# Fitting a minibinder to a viral DUF7574 protein

The target is a DUF7574 domain-containing protein from an unclassified Akonivirus, or possibly one domain of it: MDIKELLSEDLDWVEVIDVDLGGGYDWDEFHAWYSPSQRVFYYASDSGCSCNSFGMFFNTVSDFQVTTDRPTLMKAITEWFDQTYNKRPSELVEALHKINAFDVRKASETPDPRRYKNIVLYENE

The starting design is a 65-residue minibinder: NSMSDEELERFVNEAFALIKLFAKKRISLEEFKREMRERFPGSSLAEIFIAYVEENAEAILAAGQ

Folding the sequences together gives this model.
Amino acid sequence: MDIKELLSEDLDWVEVIDVDLGGGYDWDEFHAWYSPSQRVFYYASDSGCSCNSFGMFFNTVSDFQVTTDRPTLMKAITEWFDQTYNKRPSELVEALHKINAFDVRKASETPDPRRYKNIVLYENE
Amino acid sequence: NSMSDEELERFVNEAFALIKLFAKKRISLEEFKREMRERFPGSSLAEIFIAYVEENAEAILAAGQ
């Protein structure tokens, strides 16, 4: 999910995982990003039906959970998964893999072009 | 959910290492299941990983070539 579009802010968040366990007319989602400039993970979960969507109640950065630690993020998605209606094992295992394999140094070295308004520094090298 | 951060990190590292061994045909599916259950007895998360590998065994083996 593109966080810049969700919050209408120029944020440097890179997607780590995007999981939806909903079915039919409902949704049950867990999303996580990494901010290279702040060196933290942001995450949130929410659920609903066809009458609304993820992000409807997220207005600012402070509405998101934050952690510096992968184990905290892994625990958060595991706890969310335990409470969901549609427990699909592959979604949890693949999400844990993505969190475990996410390279924070690579994310810091290769900024998301969509996020930068005035990118001048590394391209002049 | 009763796991500490350190226990969960260990679990994830070891579980994916075992999946990699299975993908490369260094261990069988039955060996993978036995190792998961011996290392993490009574773990619901371990059973989730076992179910995943059982359901996706063919795709995992194909990717491990």

The site is a helical surface running from the target's P71 to N100. It combines nonpolar side chains, such as M74, P89, L92, V93 and L96, with polar ones, such as K75, S90 and H97. The binder meets it with its first and third helices.

All structures and outcomes here come from computation, and none from experiment. Each trial makes one mutation in the binder and is compared with the best design so far.

## The helical face around the target's V93 and L96

What happens with F16G, which removes the first-helix ring lying against the target's V93, L96 and H97? The variant is predicted to bind far worse, and it has no reliable modelled position on the target. Glycine leaves nothing to cover this largely nonpolar patch, and its flexibility may also loosen the helix.

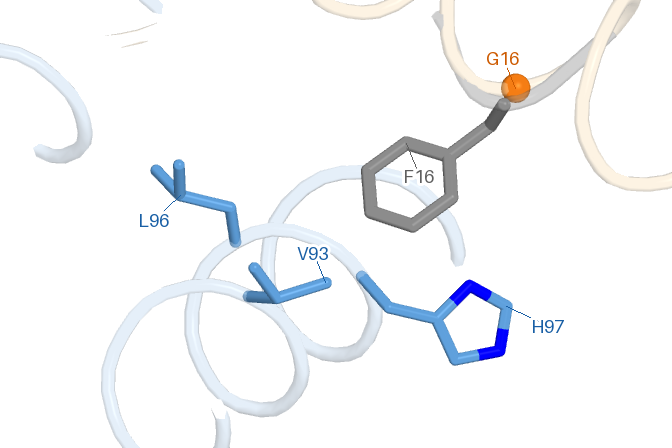
F16G beside the target's V93, L96 and H97, with the old side chain in gray, the new one in orange and target residues in blue. These views use one predicted model apiece and draw its polar contacts as dashes; the description keeps to bonds found in a majority of the models.

How does L45D fare, at a third-helix leucine that only grazes the target's T78, L92 and L96? Predicted affinity is much lower, and the way the two proteins meet becomes uncertain. Even a lightly touching residue can be sheltered from water, so the likely cost is burying a charge beside the target's leucines.

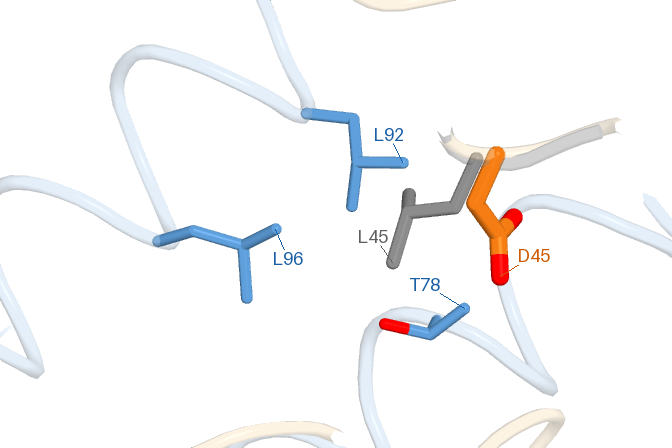
L45D with the target's T78, L92 and L96.

Further along that helix, can Y52K stand in for a tyrosine resting on the target's S90 and V93? It comes out far behind in the prediction, with no trustworthy arrangement of the complex. A flexible, charged lysine probably makes a poor substitute for a flat ring over the target's valine.

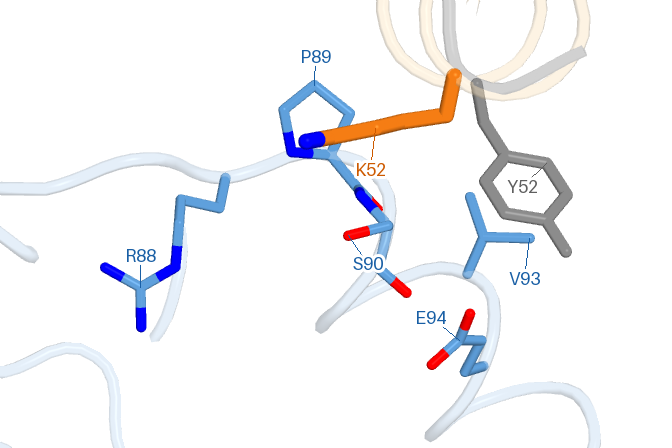
Y52K near the target's R88, P89, S90, V93 and E94.

## The binder's N-terminal end and the target's M74 to L96

What does N1Q do at the tip of the binder, where a loop asparagine brushes the target's D82? Predicted affinity is essentially unchanged, so the starting design stays. The glutamine makes no lasting contact with the target, suggesting that the original touch contributes little.

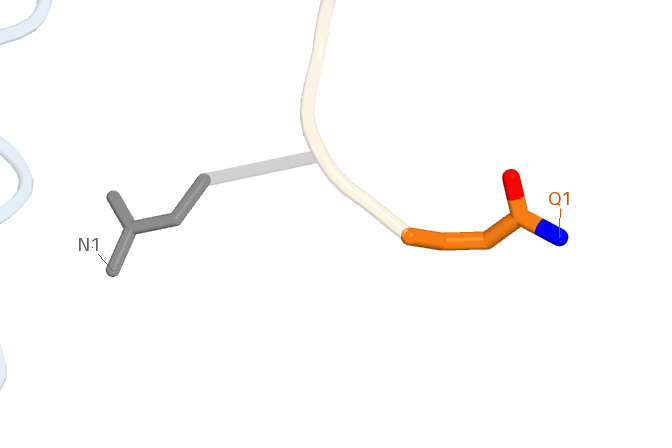
The N1Q mutation, with no target residue near enough to be drawn.

The binder's L8 sits in the first helix against the target's M74 and K75, so what follows from L8D? The mutation is computed to be strongly unfavorable, and no dependable binding geometry emerges. Aspartate might seem a natural partner for lysine, but the leucine probably serves to cover the methionine and the hydrocarbon stem of K75.

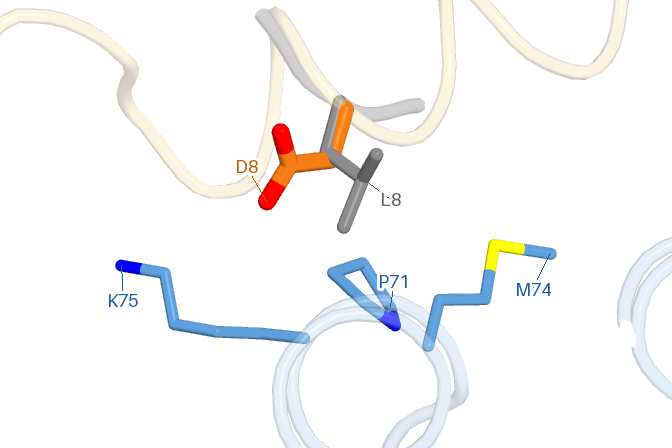
L8D alongside the target's P71, M74 and K75.

What about L45F, which puts a larger nonpolar group where leucine lightly meets the target's T78, L92 and L96? This variant is predicted to bind much worse, and its placement is unresolved. A rigid ring may crowd the interface or the binder's own core. Together with the aspartate result, this suggests that both size and polarity matter here.

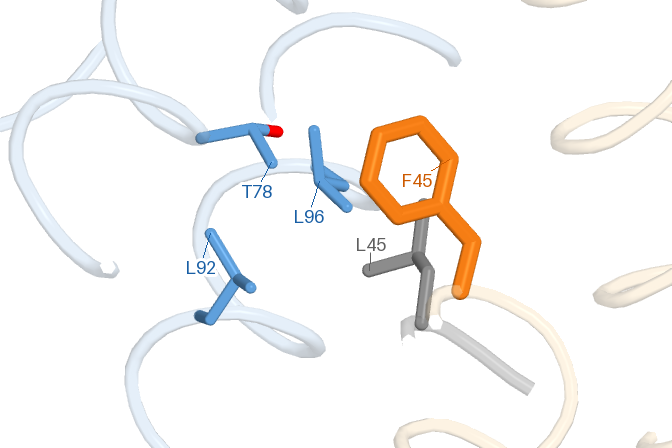
L45F among the target's T78, L92 and L96.

Does L8S, a small, uncharged replacement, suit the leucine's place against the target's M74 and K75? It falls far behind in the prediction, again without a credible docked structure. Charge alone therefore seems not to explain the aspartate result. Both replacements are short and polar, and both give up leucine's nonpolar bulk.

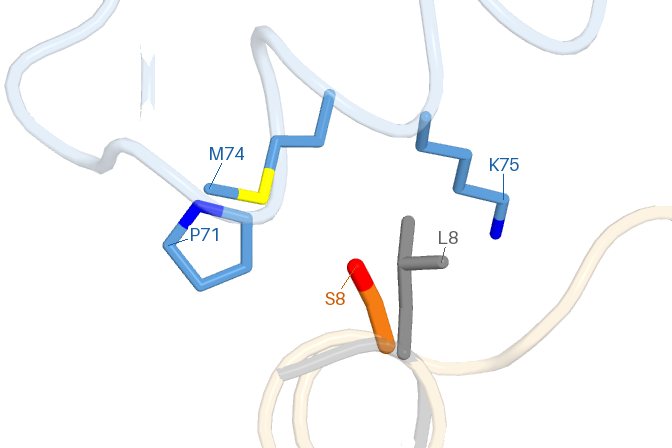
L8S next to the target's P71, M74 and K75.

Near the start of the first helix, the binder's D5 touches the target's P71, hydrogen bonds to T72 and lies close to the like-charged D69. How does D5W compare? Predicted affinity drops sharply.

The tryptophan lies against the target's P71 and K75, and both the hydrogen bond and the charge repulsion are gone. Elsewhere, the binder's I19 reaches the target's L121, while the binder's I48 loses the target's L92. These distant changes hint that the large ring shifts the whole binder, though the contacts do not explain so large a loss.

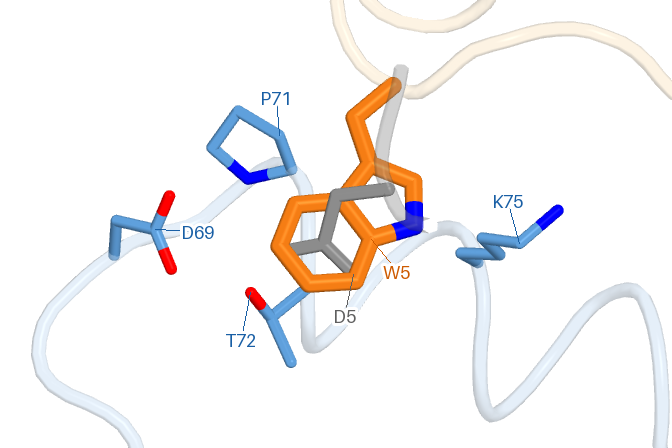
D5W with the target's D69, P71, T72 and K75.

## The binder's aromatic residues

Can F16I take over from the phenylalanine that covers the target's V93, L96 and H97? It is predicted to bind worse, though the loss is smaller than with glycine.

Isoleucine keeps the target's H97 and picks up L121, but lets go of V93 and L96. The binder's V12 now meets the target's L96, and its N13 hydrogen bonds to the target's N100. Those gains apparently cannot make up for the broad ring, so a nonpolar side chain seems only part of the requirement.

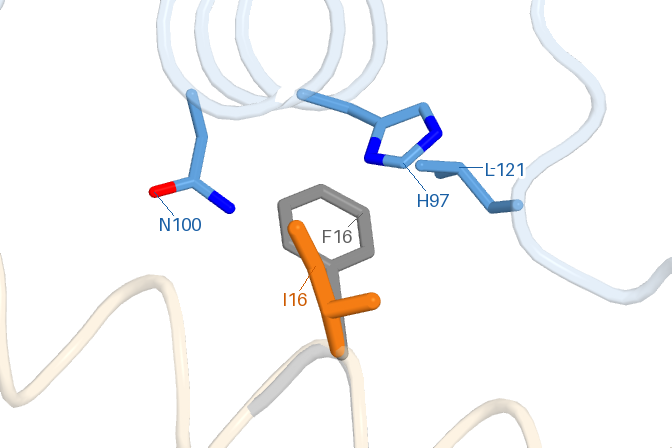
F16I beside the target's H97, N100 and L121.

What does Y52W make of the tyrosine's spot on the target's S90 and V93? The change is computed to be highly unfavorable, and the binder cannot be placed with any assurance. Being aromatic is evidently not enough, and the fused rings may be too wide for this space.

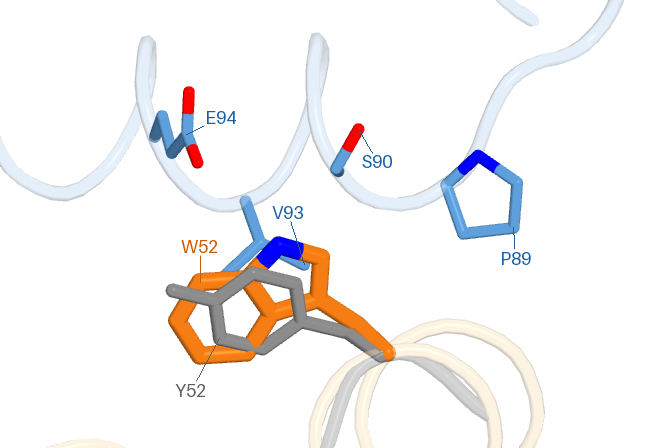
Y52W near the target's P89, S90, V93 and E94.

And Y52M, which offers the same target residues, S90 and V93, a flexible nonpolar chain? Its predicted affinity is far lower too, with the geometry of the complex left in doubt. Methionine has neither a flat face nor a good hydrogen-bonding group, and either could matter where a serine adjoins a valine.

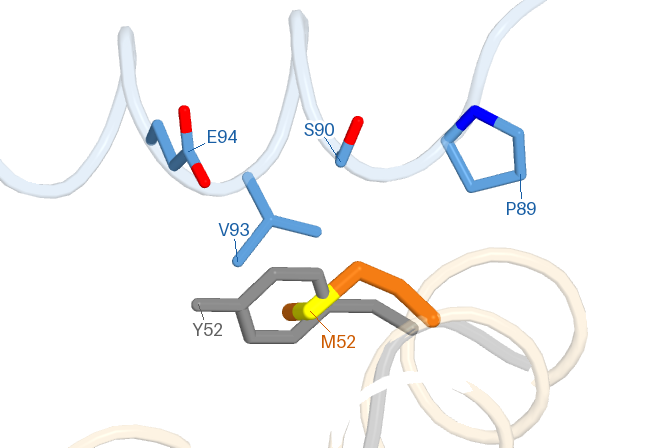
Y52M with the target's P89, S90, V93 and E94.

One helical turn earlier, the binder's F49 presses against the target's V93 and L96. What is the effect of F49V? The variant is predicted to bind far worse and finds no convincing position on the target. Valine probably falls short of the surface that the ring reaches, and it is also less comfortable in a helix.

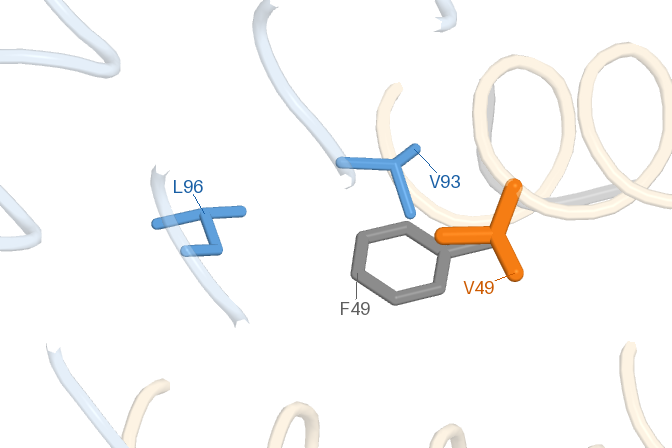
F49V opposite the target's V93 and L96.

How does F16K do in place of the ring that meets the target's V93, L96 and H97? It trails by a wide margin in the prediction, and the modelled complex is unreliable. Lysine has length, but it brings a charge to a mostly nonpolar patch. The replacements tried here all suggest a need for broad hydrophobic cover, which isoleucine partly supplies.

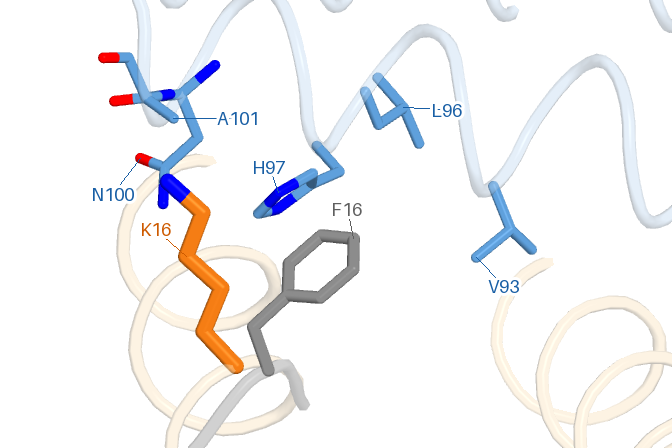
F16K among the target's V93, L96, H97, N100 and A101.

What happens when F49W enlarges the ring lying on the target's V93 and L96? The computed effect is strongly unfavorable, with no well-defined fit between the proteins. Since both a smaller and a larger side chain lose ground, this position probably has a snug space that phenylalanine fills well.

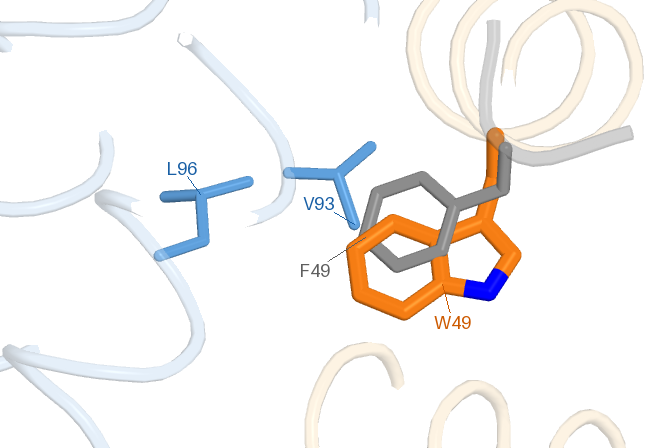
F49W opposite the target's V93 and L96.

## The ends of the site, at the target's P71 and S90

How does D5Y compare with the aspartate, which touches the target's P71, bonds to T72 and sits near D69? The two come out about level in the prediction, and the starting design is kept.

Tyrosine retains only the contact with the target's P71, and the binder's I48 again parts from the target's L92. Relief from charge repulsion may offset the lost hydrogen bond. Tryptophan makes that same trade, however, and the contacts leave the gap between the two unexplained.

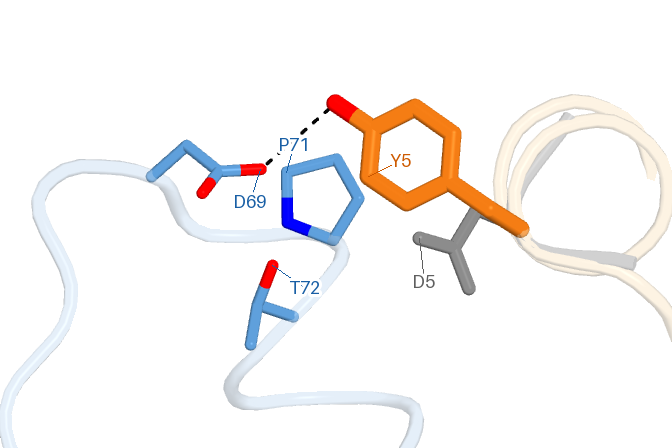
D5Y with the target's D69, P71 and T72.

What of D5P, which puts a compact, rigid ring at that same aspartate, by the target's D69, P71 and T72? It is predicted to bind better and becomes the best design so far.

Proline nestles against the target's P71 and K75, while the binder's I48 keeps its contact with the target's L92. Tryptophan touches the same partners, and all the replacements here remove the negative charge, so neither feature alone accounts for the gain. More likely, proline offers nonpolar contact without bulk. It also suits the first turn of a helix, where its missing backbone NH costs little.

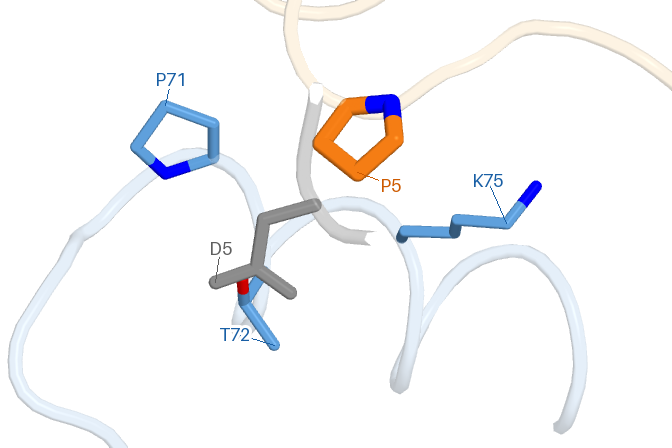
D5P beside the target's P71, T72 and K75.

With D5P carried forward, the binder's Y52 contacts the target's S90, V93 and L121. What does Y52H do in this setting? Predicted affinity is higher, and the mutation is kept.

Histidine gives up the target's L121, stays on S90 and V93, adds P89 and forms a hydrogen bond to S90. The binder's N56 now hydrogen bonds to that serine as well. A small, flat, polar ring seems to match this mixed surface in a way that lysine, methionine and the bulky tryptophan do not, although those were tried without D5P.

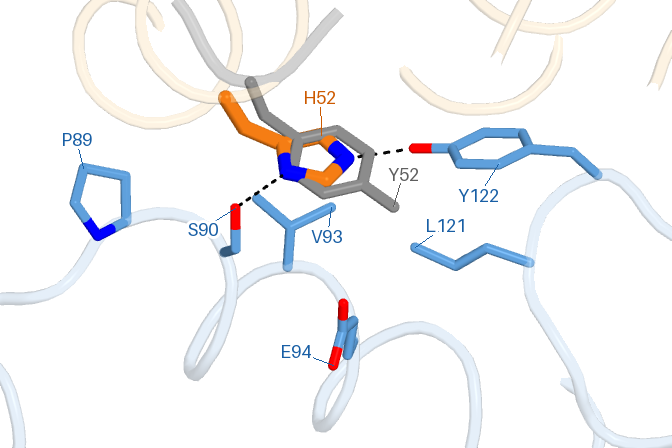
Y52H near the target's P89, S90, V93, E94, L121 and Y122.

## The complete interface

The best design overall is D5P+Y52H. It is predicted to bind far better than the starting design, and its interface is modelled with confidence.

Its sequence is: NSMSPEELERFVNEAFALIKLFAKKRISLEEFKREMRERFPGSSLAEIFIAHVEENAEAILAAGQ

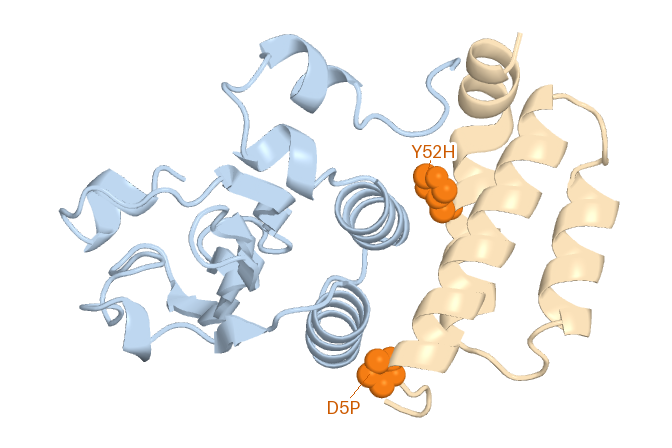
The final complex, with the target in pale blue, the binder in pale orange and the side chains that differ from the start as orange spheres.

## What this target wants from a binder

The predictions favor a closely fitted nonpolar center. That means phenylalanines at binder positions 16 and 49 over the target's V93 and L96, leucine at 8 against the target's M74 and K75, and leucine at 45 by the target's T78. The binder's V12 and I48 extend this surface in the model, but neither is tested by mutation.

At the ends of the site, the predictions favor compact rings. Proline at binder position 5 fits against the target's P71 and K75, and histidine at 52 covers the target's P89 and V93 while hydrogen bonding to S90, as the binder's N56 also does. The binder's first residue appears to matter little.

The predictions argue against charged side chains at binder positions 8, 16, 45 and 52, and against smaller ones at 8, 16 and 49. They also disfavor extra bulk, whether phenylalanine at 45 or tryptophan at 5, 49 or 52.